# Recognizing a mixed surface on C10orf11 with a minibinder

A surface built from helices, strands and loops asks several things of a binder at once. Nonpolar side chains need cover from water, exposed backbone groups need hydrogen-bond partners, and nearby charges must be accommodated. The site considered here poses this problem on the leucine-rich repeat-containing protein C10orf11 from Schizophora, whose sequence below may represent a single domain. All structures and binding effects described are computed, and experiments would be needed to confirm them.

Target sequence: MDHPAMRYDMQSKELILAHCQYVSLPTVLIEEFGERTEYLDCSHNRLMNLTHLYEFNNLKYLILDNNRLHEAHFEQMQWALPKVKVLMLNRNELMDLQKTIQLLASIFPNLEYLSLHGNPICPDELELQPFCEYVDYEYEYYRSKVDNQLQ

Starting binder, 75 residues: MEDFFEELREALEEHLGDLPDGDELIVVSFDNDDDDDDDAFVIELVVEDGEIVPIRRGRLRDPDDALEFFLFARR

Folding the sequences together gives this model.
Amino acid sequence: MDHPAMRYDMQSKELILAHCQYVSLPTVLIEEFGERTEYLDCSHNRLMNLTHLYEFNNLKYLILDNNRLHEAHFEQMQWALPKVKVLMLNRNELMDLQKTIQLLASIFPNLEYLSLHGNPICPDELELQPFCEYVDYEYEYYRSKVDNQLQ
Amino acid sequence: MEDFFEELREALEEHLGDLPDGDELIVVSFDNDDDDDDDAFVIELVVEDGEIVPIRRGRLRDPDDALEFFLFARR
Repeated sequence: MDHPAMRYDMQSKELILAHCQYVSLPTVLIEEFGERTEYLDCSHNRLMNLTHLYEFNNLKYLILDNNRLHEAHFEQMQWALPKVKVLMLNRNELMDLQKTIQLLASIFPNLEYLSLHGNPICPDELELQPFCEYVDYEYEYYRSKVDNQLQ
Repeated sequence: MEDFFEELREALEEHLGDLPDGDELIVVSFDNDDDDDDDAFVIELVVEDGEIVPIRRGRLRDPDDALEFFLFARR
């Protein structure tokens, strides 16, 4: 029986492994898809072993949301994934901001987007500096959708 | 923590090395416990004279859409 949640899209080079209950990525998937994948969604798993990510040396987008990851899991990684530009780590168990940034900067030196929502690292209360522009992202996003539909 | 953004900025500057001015935009999304909703707090950063400078900030009701907002904000 085929794995029901696994999906690979050859055109977009996306490998979707969401909701697969993986503790580590199966070797057969890494061997088949590792070098050809540019977008990897491993959200909603139970990942504890990240060392196999080194096989995804062309990866640009890495989604690790909802995996109960903490800093020790990233300490296992031995070399950089310099092509990764987007890293999503929402709803994990990251607890130490300095340690997290140290590890992620070493592994992902060219990161352009980092998402940390729902981790213990986030403060209960946040006071922002007043020196930057406030943007209503929901208004701007919905306005853009309306404009596209009218075209 | 009153100095969370300063701690974040210092950590990024210490560990990201020499980034070209204006070429990098780092968006950090994190939880704000003051609300009942699952709001994400977003800040857009740019490299300016070798430093991390915040340029835009806001809130998102659905943090799972944060990447789409990031791409919209860049254009």

The binder's first helix lies against the target's Leu97 and Ile101, and its first strand pairs with the target backbone at Leu114 and Leu116. Its third strand follows the target loop around Val135, while its second helix meets the target's Tyr113 and Tyr141. Each mutant is made from, and compared with, the best design so far.

## 1. R59K and L60P

Together, R59K and L60P are predicted to weaken binding. Both positions lie in the binder's third strand and only graze the target near Tyr137. The mutant has no reliable pose, so its contacts cannot be read. Lysine keeps the charge, but proline removes a backbone NH and may disturb the strand.

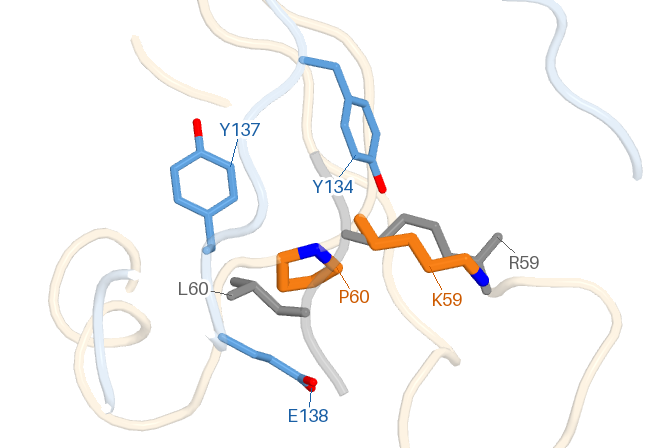
R59K and L60P overlaid on the earlier pose near target Tyr134, Tyr137 and Glu138, with old side chains gray, new ones orange and target residues blue. In every panel, a dashed line is a polar contact in that particular model; the description keeps to bonds found in a majority of the models.

## 2. A40P and E68I

The mutant carrying A40P and E68I is far inferior by the score. In the binder's second helix, Glu68 rests on the target's Tyr141 and hydrogen-bonds to it, a bond the isoleucine side chain cannot form. Ala40 has little target contact, but proline could distort its strand. With no dependable model of the complex, either explanation remains possible.

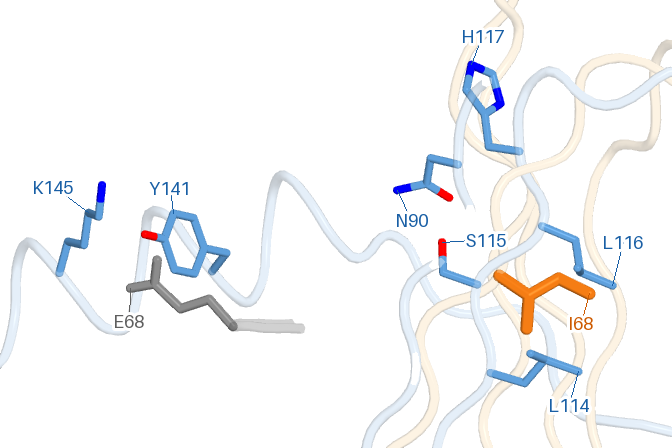
E68I overlaid on the earlier pose, with target Ser115, His117 and Tyr141.

## 3. E7H and F70L

E7H with F70L is expected to give a weaker binder. Glu7 in the binder's first helix touches the target's Leu97 and makes a backbone hydrogen bond with Gln98, while binder Phe70 lies against target Tyr113. Losing the acid or the aromatic ring could matter, but the mutant's placement is too uncertain to say which.

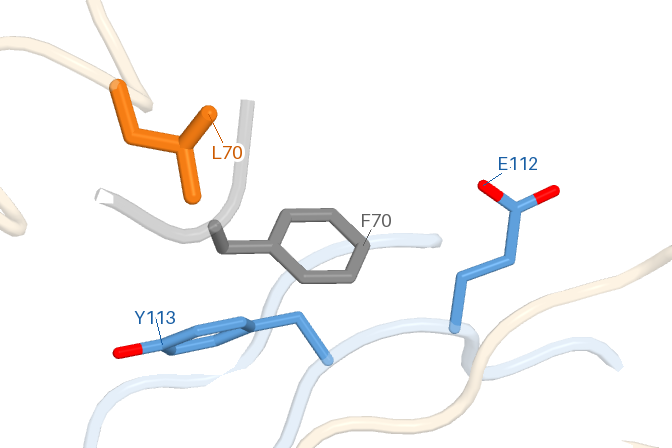
F70L overlaid on the earlier pose beside target Glu112 and Tyr113.

## 4. L12I and L67V

The substitutions L12I and L67V are predicted to weaken binding. Binder Leu12 contacts the target's Ile101, and binder Leu67 reaches Tyr61, Val86 and Tyr113 on the target's strands. Both replacements remain nonpolar but branch close to the backbone, which tends to suit helices less well. Valine is also shorter. No convincing pose emerges to test these explanations.

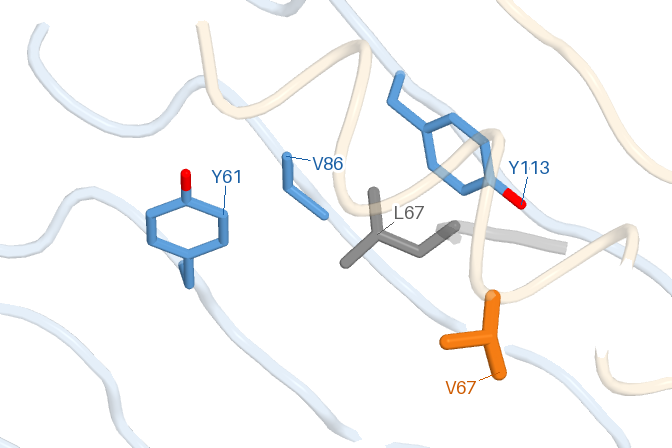
L67V overlaid on the earlier pose among target Tyr61, Val86 and Tyr113.

## 5. D39S and A66W

Combining D39S and A66W gives a mutant that is inferior by the score. Asp39, in a binder loop, brushes the target's His117, and Ala66, in the second helix, brushes its Tyr113. Such slight contacts do not explain the result, and the new pose is uncertain. Tryptophan may simply be too bulky here.

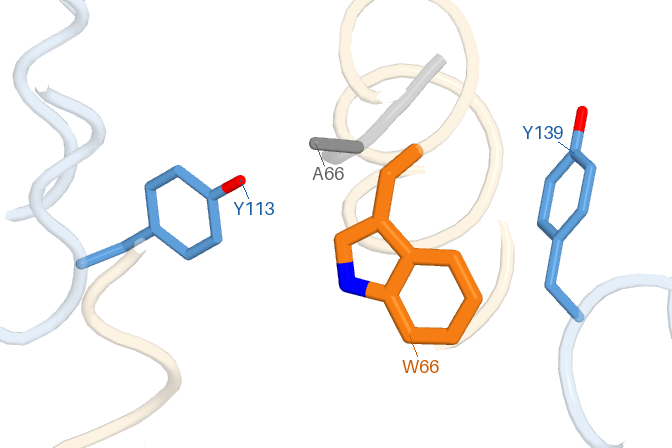
A66W with target Tyr113 and Tyr139.

## 6. L8I and E68S

With L8I and E68S, a weaker binder is expected. Leu8 in the binder's first helix sits against the target's Leu97 and Ile101, where isoleucine would offer the same volume in a different shape. Serine at binder position 68 is polar but may fall short of target Tyr141. The mutant cannot be placed reliably, and the two effects cannot be separated.

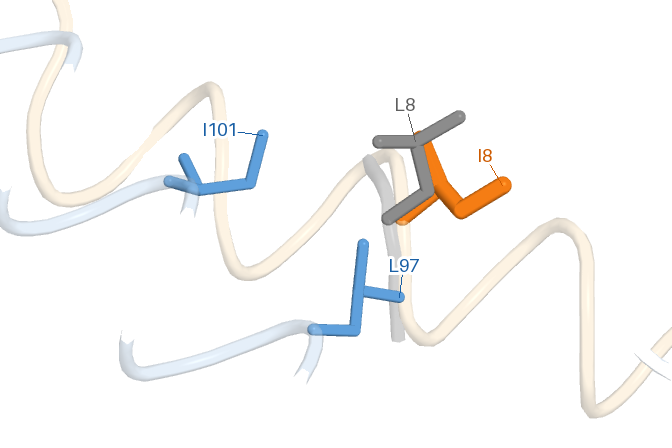
L8I overlaid on the earlier pose beside target Leu97 and Ile101.

## 7. L16V and R57I

Binding is predicted to weaken with L16V and R57I. Binder Leu16 touches the target's Ala105. Arg57, in the binder's third strand, lies along target Leu128, Cys132 and Tyr134 and pairs through its backbone with Glu133 and Val135. Isoleucine could in principle keep that pairing, so lost side-chain reach at either position is a plausible cause, although there is no trustworthy pose to check.

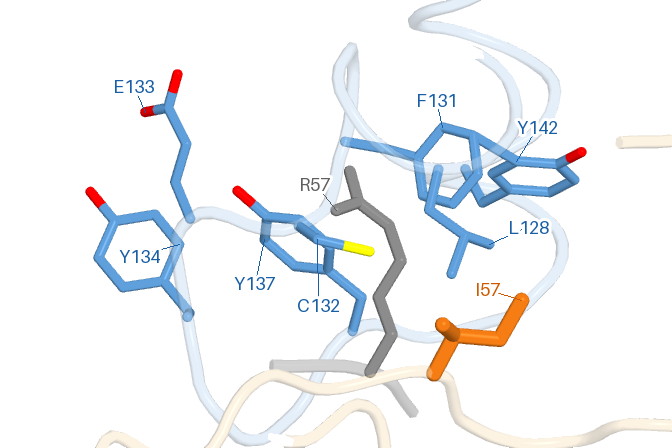
R57I with target Leu128, Cys132, Glu133 and Tyr134.

## 8. L25R and L67S

The L25R and L67S mutant is inferior by the score. Leu25, in the binder's first strand, only skims the target's Glu112. Arginine might seem a good partner for that acid, but no secure pose supports a salt bridge. Meanwhile, serine at binder position 67 would leave target Tyr61, Val86 and Tyr113 with less nonpolar cover.

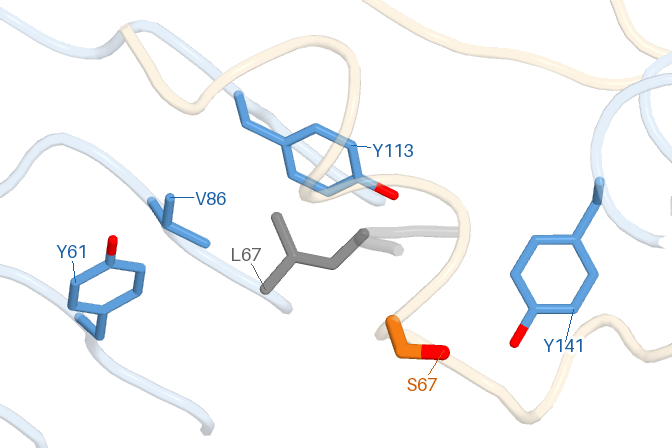
L67S overlaid on the earlier pose among target Tyr61, Val86 and Tyr113.

## 9. E7D and E68T

E7D and E68T together are predicted to weaken binding. Each shortens a helical glutamate of the binder, one facing the target's Leu97 and the other its Tyr141. Both replacements also favor helices less, so reach or helix stability may suffer. The pose is unresolved, and Glu68 has only been replaced alongside other changes, leaving its own importance uncertain.

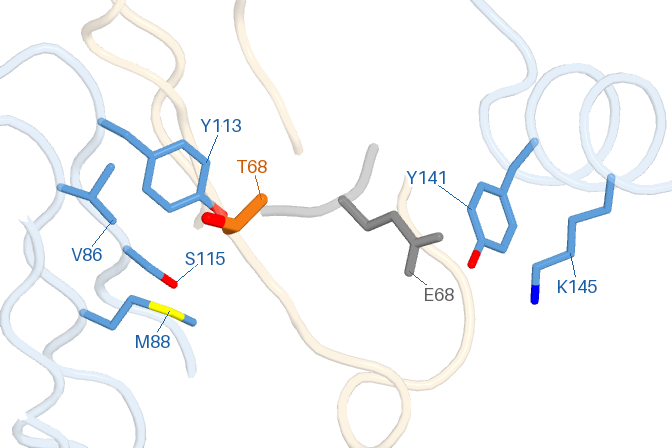
E68T overlaid on the earlier pose near target Tyr113, Ser115 and Tyr141.

## 10. H15D and I26F

The mutant with H15D and I26F is expected to be a weaker binder. His15 in the binder's first helix rests on the target's Gln102, and aspartate would replace its ring with a short, charged group. Ile26, in the first strand, makes only glancing contact with target Leu111 and Glu112. Without a credible new pose, the contacts cannot single out a cause.

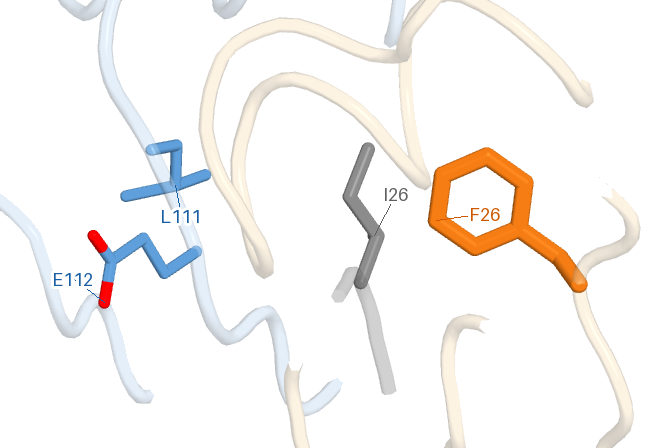
I26F overlaid on the earlier pose beside target Leu111 and Glu112.

## 11. V27E

V27E alone is predicted to weaken binding greatly. Binder Val27 lies against the target's Tyr113 and pairs through its backbone with Leu114. Valine favors strands and suits an aromatic neighbor, whereas glutamate is costly to withdraw from water. The mutant has no well-defined pose, but a charge here probably disrupts the strand pairing or the binder's own fold.

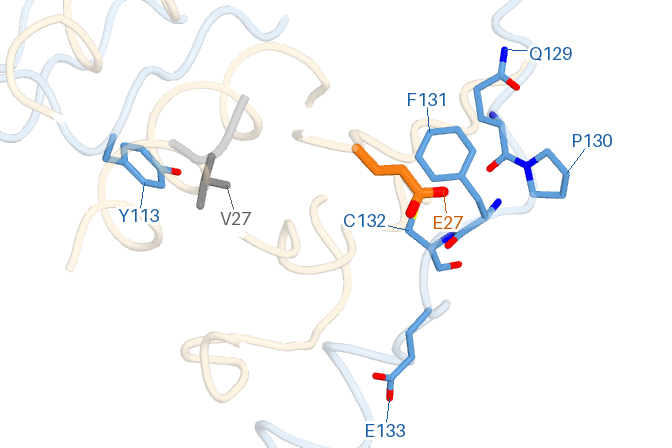
V27E overlaid on the earlier pose, with target Tyr113 and the loop from Gln129 to Glu133.

## 12. L67D

By the score, L67D is inferior. Aspartate would put a short, charged side chain where the binder's leucine meets target Tyr61, Val86 and Tyr113, although the mutant cannot be confidently positioned. This single substitution, consistent with the paired valine and serine mutants, suggests that the patch prefers leucine's reach and nonpolar surface. The starting sequence is still the best design so far.

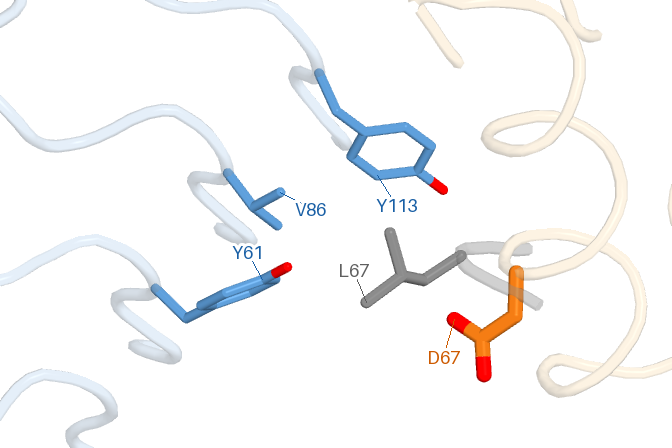
L67D overlaid on the earlier pose among target Tyr61, Val86 and Tyr113.

## 13. F30D and L60V

F30D with L60V is predicted to strengthen binding. In the binder's first strand, Phe30 contacts the target's Cys122 and Leu126. Asp30 keeps Cys122, gives up Leu126, touches His117 and hydrogen-bonds to the backbone of Gly118. A small hydrogen-bond acceptor plausibly suits this loop. Binder Val60, like the leucine before it, has only marginal target contact.

The first strand also seems to shift. Binder Val27 loses its backbone bond to target Leu114, and Asp31 loses contact with His117. In exchange, binder Leu25 settles against target Glu112 and Tyr113, and Ile26 pairs with the Glu112 backbone. Neither substitution is tested alone, and both are carried forward.

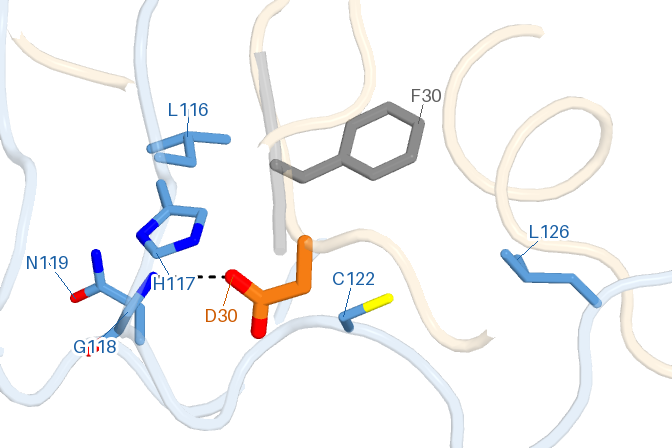
F30D with target His117, Gly118, Cys122 and Leu126.

## 14. G58V

G58V is expected to make a weaker binder. Gly58 in the binder's third strand scarcely meets the target, whereas valine contacts its Val135 and Tyr139. However, binder Val42 and Glu44 both lose contact with target Tyr137, including the Glu44 hydrogen bond. The added bulk seems to displace more useful interactions than it creates, and glycine is retained.

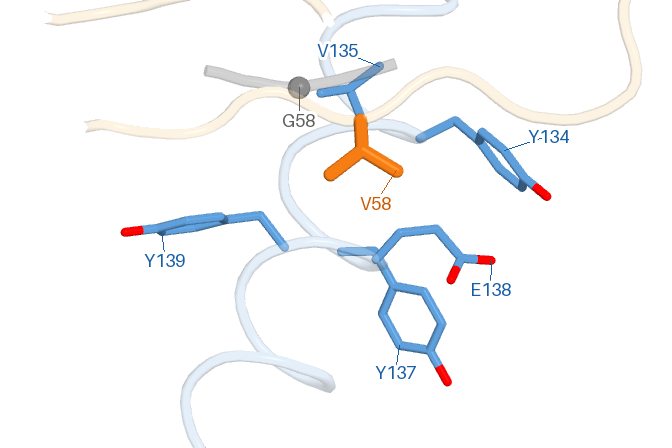
G58V with target Val135, Tyr137 and Tyr139.

## 15. E24Q and I26F

The combination of E24Q and I26F is far inferior by the score. In the best design so far, binder Ile26 pairs with the target backbone at Glu112 and Leu114 and touches Tyr113. Binder Glu24 is at the fringe of the interface, near target Leu111 and Glu112. The mutant yields no reliable pose, and these contacts do not explain so large a loss.

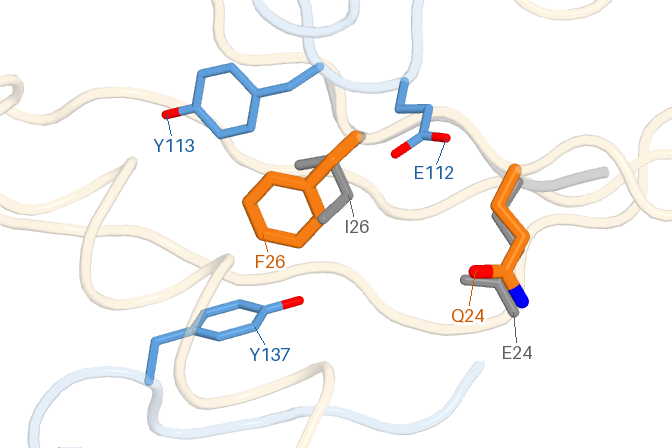
I26F and E24Q overlaid on the earlier pose near target Glu112, Tyr113 and Tyr137.

## 16. I26F and S29I

Pairing I26F with S29I is predicted to strengthen binding greatly. Binder Phe26 keeps the backbone bonds to target Glu112 and Leu114 and the contact with Tyr113, and its ring also reaches Tyr137. Along the same strand, Ile29 presses against target Cys122, which serine only brushed. Binder Phe70 gains contact with target Glu112.

Aromatic packing and a strand-favoring isoleucine may reinforce each other. Because I26F also appears in two mutants expected to bind more weakly, its value may depend on its companions, and neither substitution can take sole credit. Both are kept.

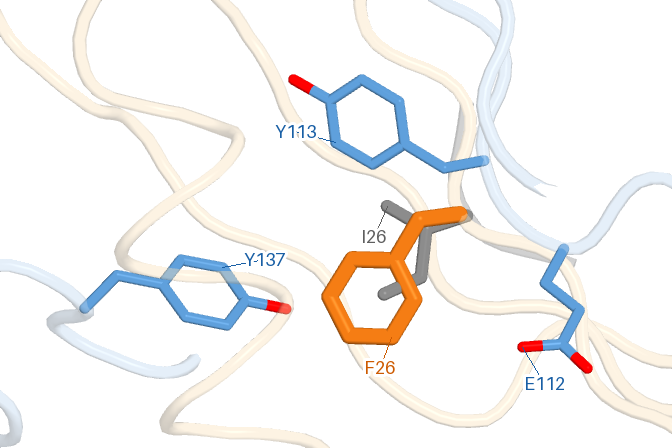
I26F with target Glu112, Tyr113 and Tyr137.

## 17. A11L

The A11L mutant is superior by the score. Ala11 in the binder's first helix touches the target's Gln98 and Ile101, and leucine retains these while extending to Leu97. It probably fills spare room on this largely nonpolar face while preserving the helix. Elsewhere, binder His15 gains contact with target Ala105, Ile43 meets Pro130, and Arg57 hydrogen-bonds to Gln129. The substitution is retained.

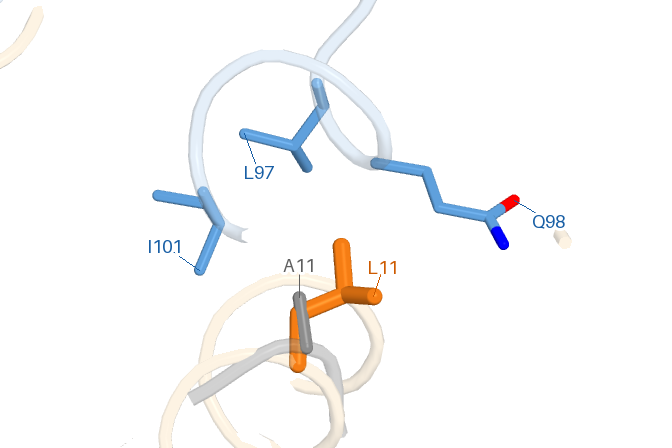
A11L with target Leu97, Gln98 and Ile101.

## What the target asks of a binder

The best design overall carries A11L, I26F, S29I, F30D and L60V. It has a confidently modelled interface and is expected to be a much stronger binder than the starting design.

Final binder: MEDFFEELRELLEEHLGDLPDGDELFVVIDDNDDDDDDDAFVIELVVEDGEIVPIRRGRVRDPDDALEFFLFARR

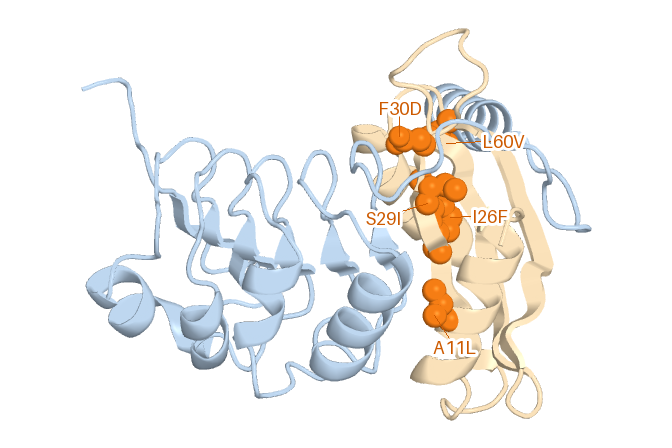
The final complex, with the target pale blue, the binder pale orange and the side chains that differ from the start as orange spheres.

The predictions favor nonpolar cover for the target's Leu97 and Ile101, supplied by binder Phe4, Leu8, Leu11 and Leu12. They also favor backbone pairing with target Glu112, Leu114 and Leu116 through binder Phe26 and Val28. On that strand, the preferred combination has an aromatic ring at position 26 against target Tyr113 and Tyr137, a branched nonpolar residue at 29 against Cys122, and a small acceptor at 30 beside Gly118.

The final model also keeps the binder's long Arg57 along the target loop from Gln129 to Val135, its Val42 and Glu44 on Tyr137, its Leu67 on Val86 and Tyr113, and its Glu68 and Phe69 on Tyr141. Salt bridges join binder Arg61, Asp64 and Arg74 to target Glu138, Arg91 and Glu112, respectively, although none is tested by substitution.

The clearest things to avoid, judged in the designs where they were tried, are acidic side chains at binder positions 27 and 67 and added bulk at 58. With less certainty, since the evidence comes from paired substitutions, the predictions also disfavor proline in the strands and shorter or β-branched replacements at the helical contacts.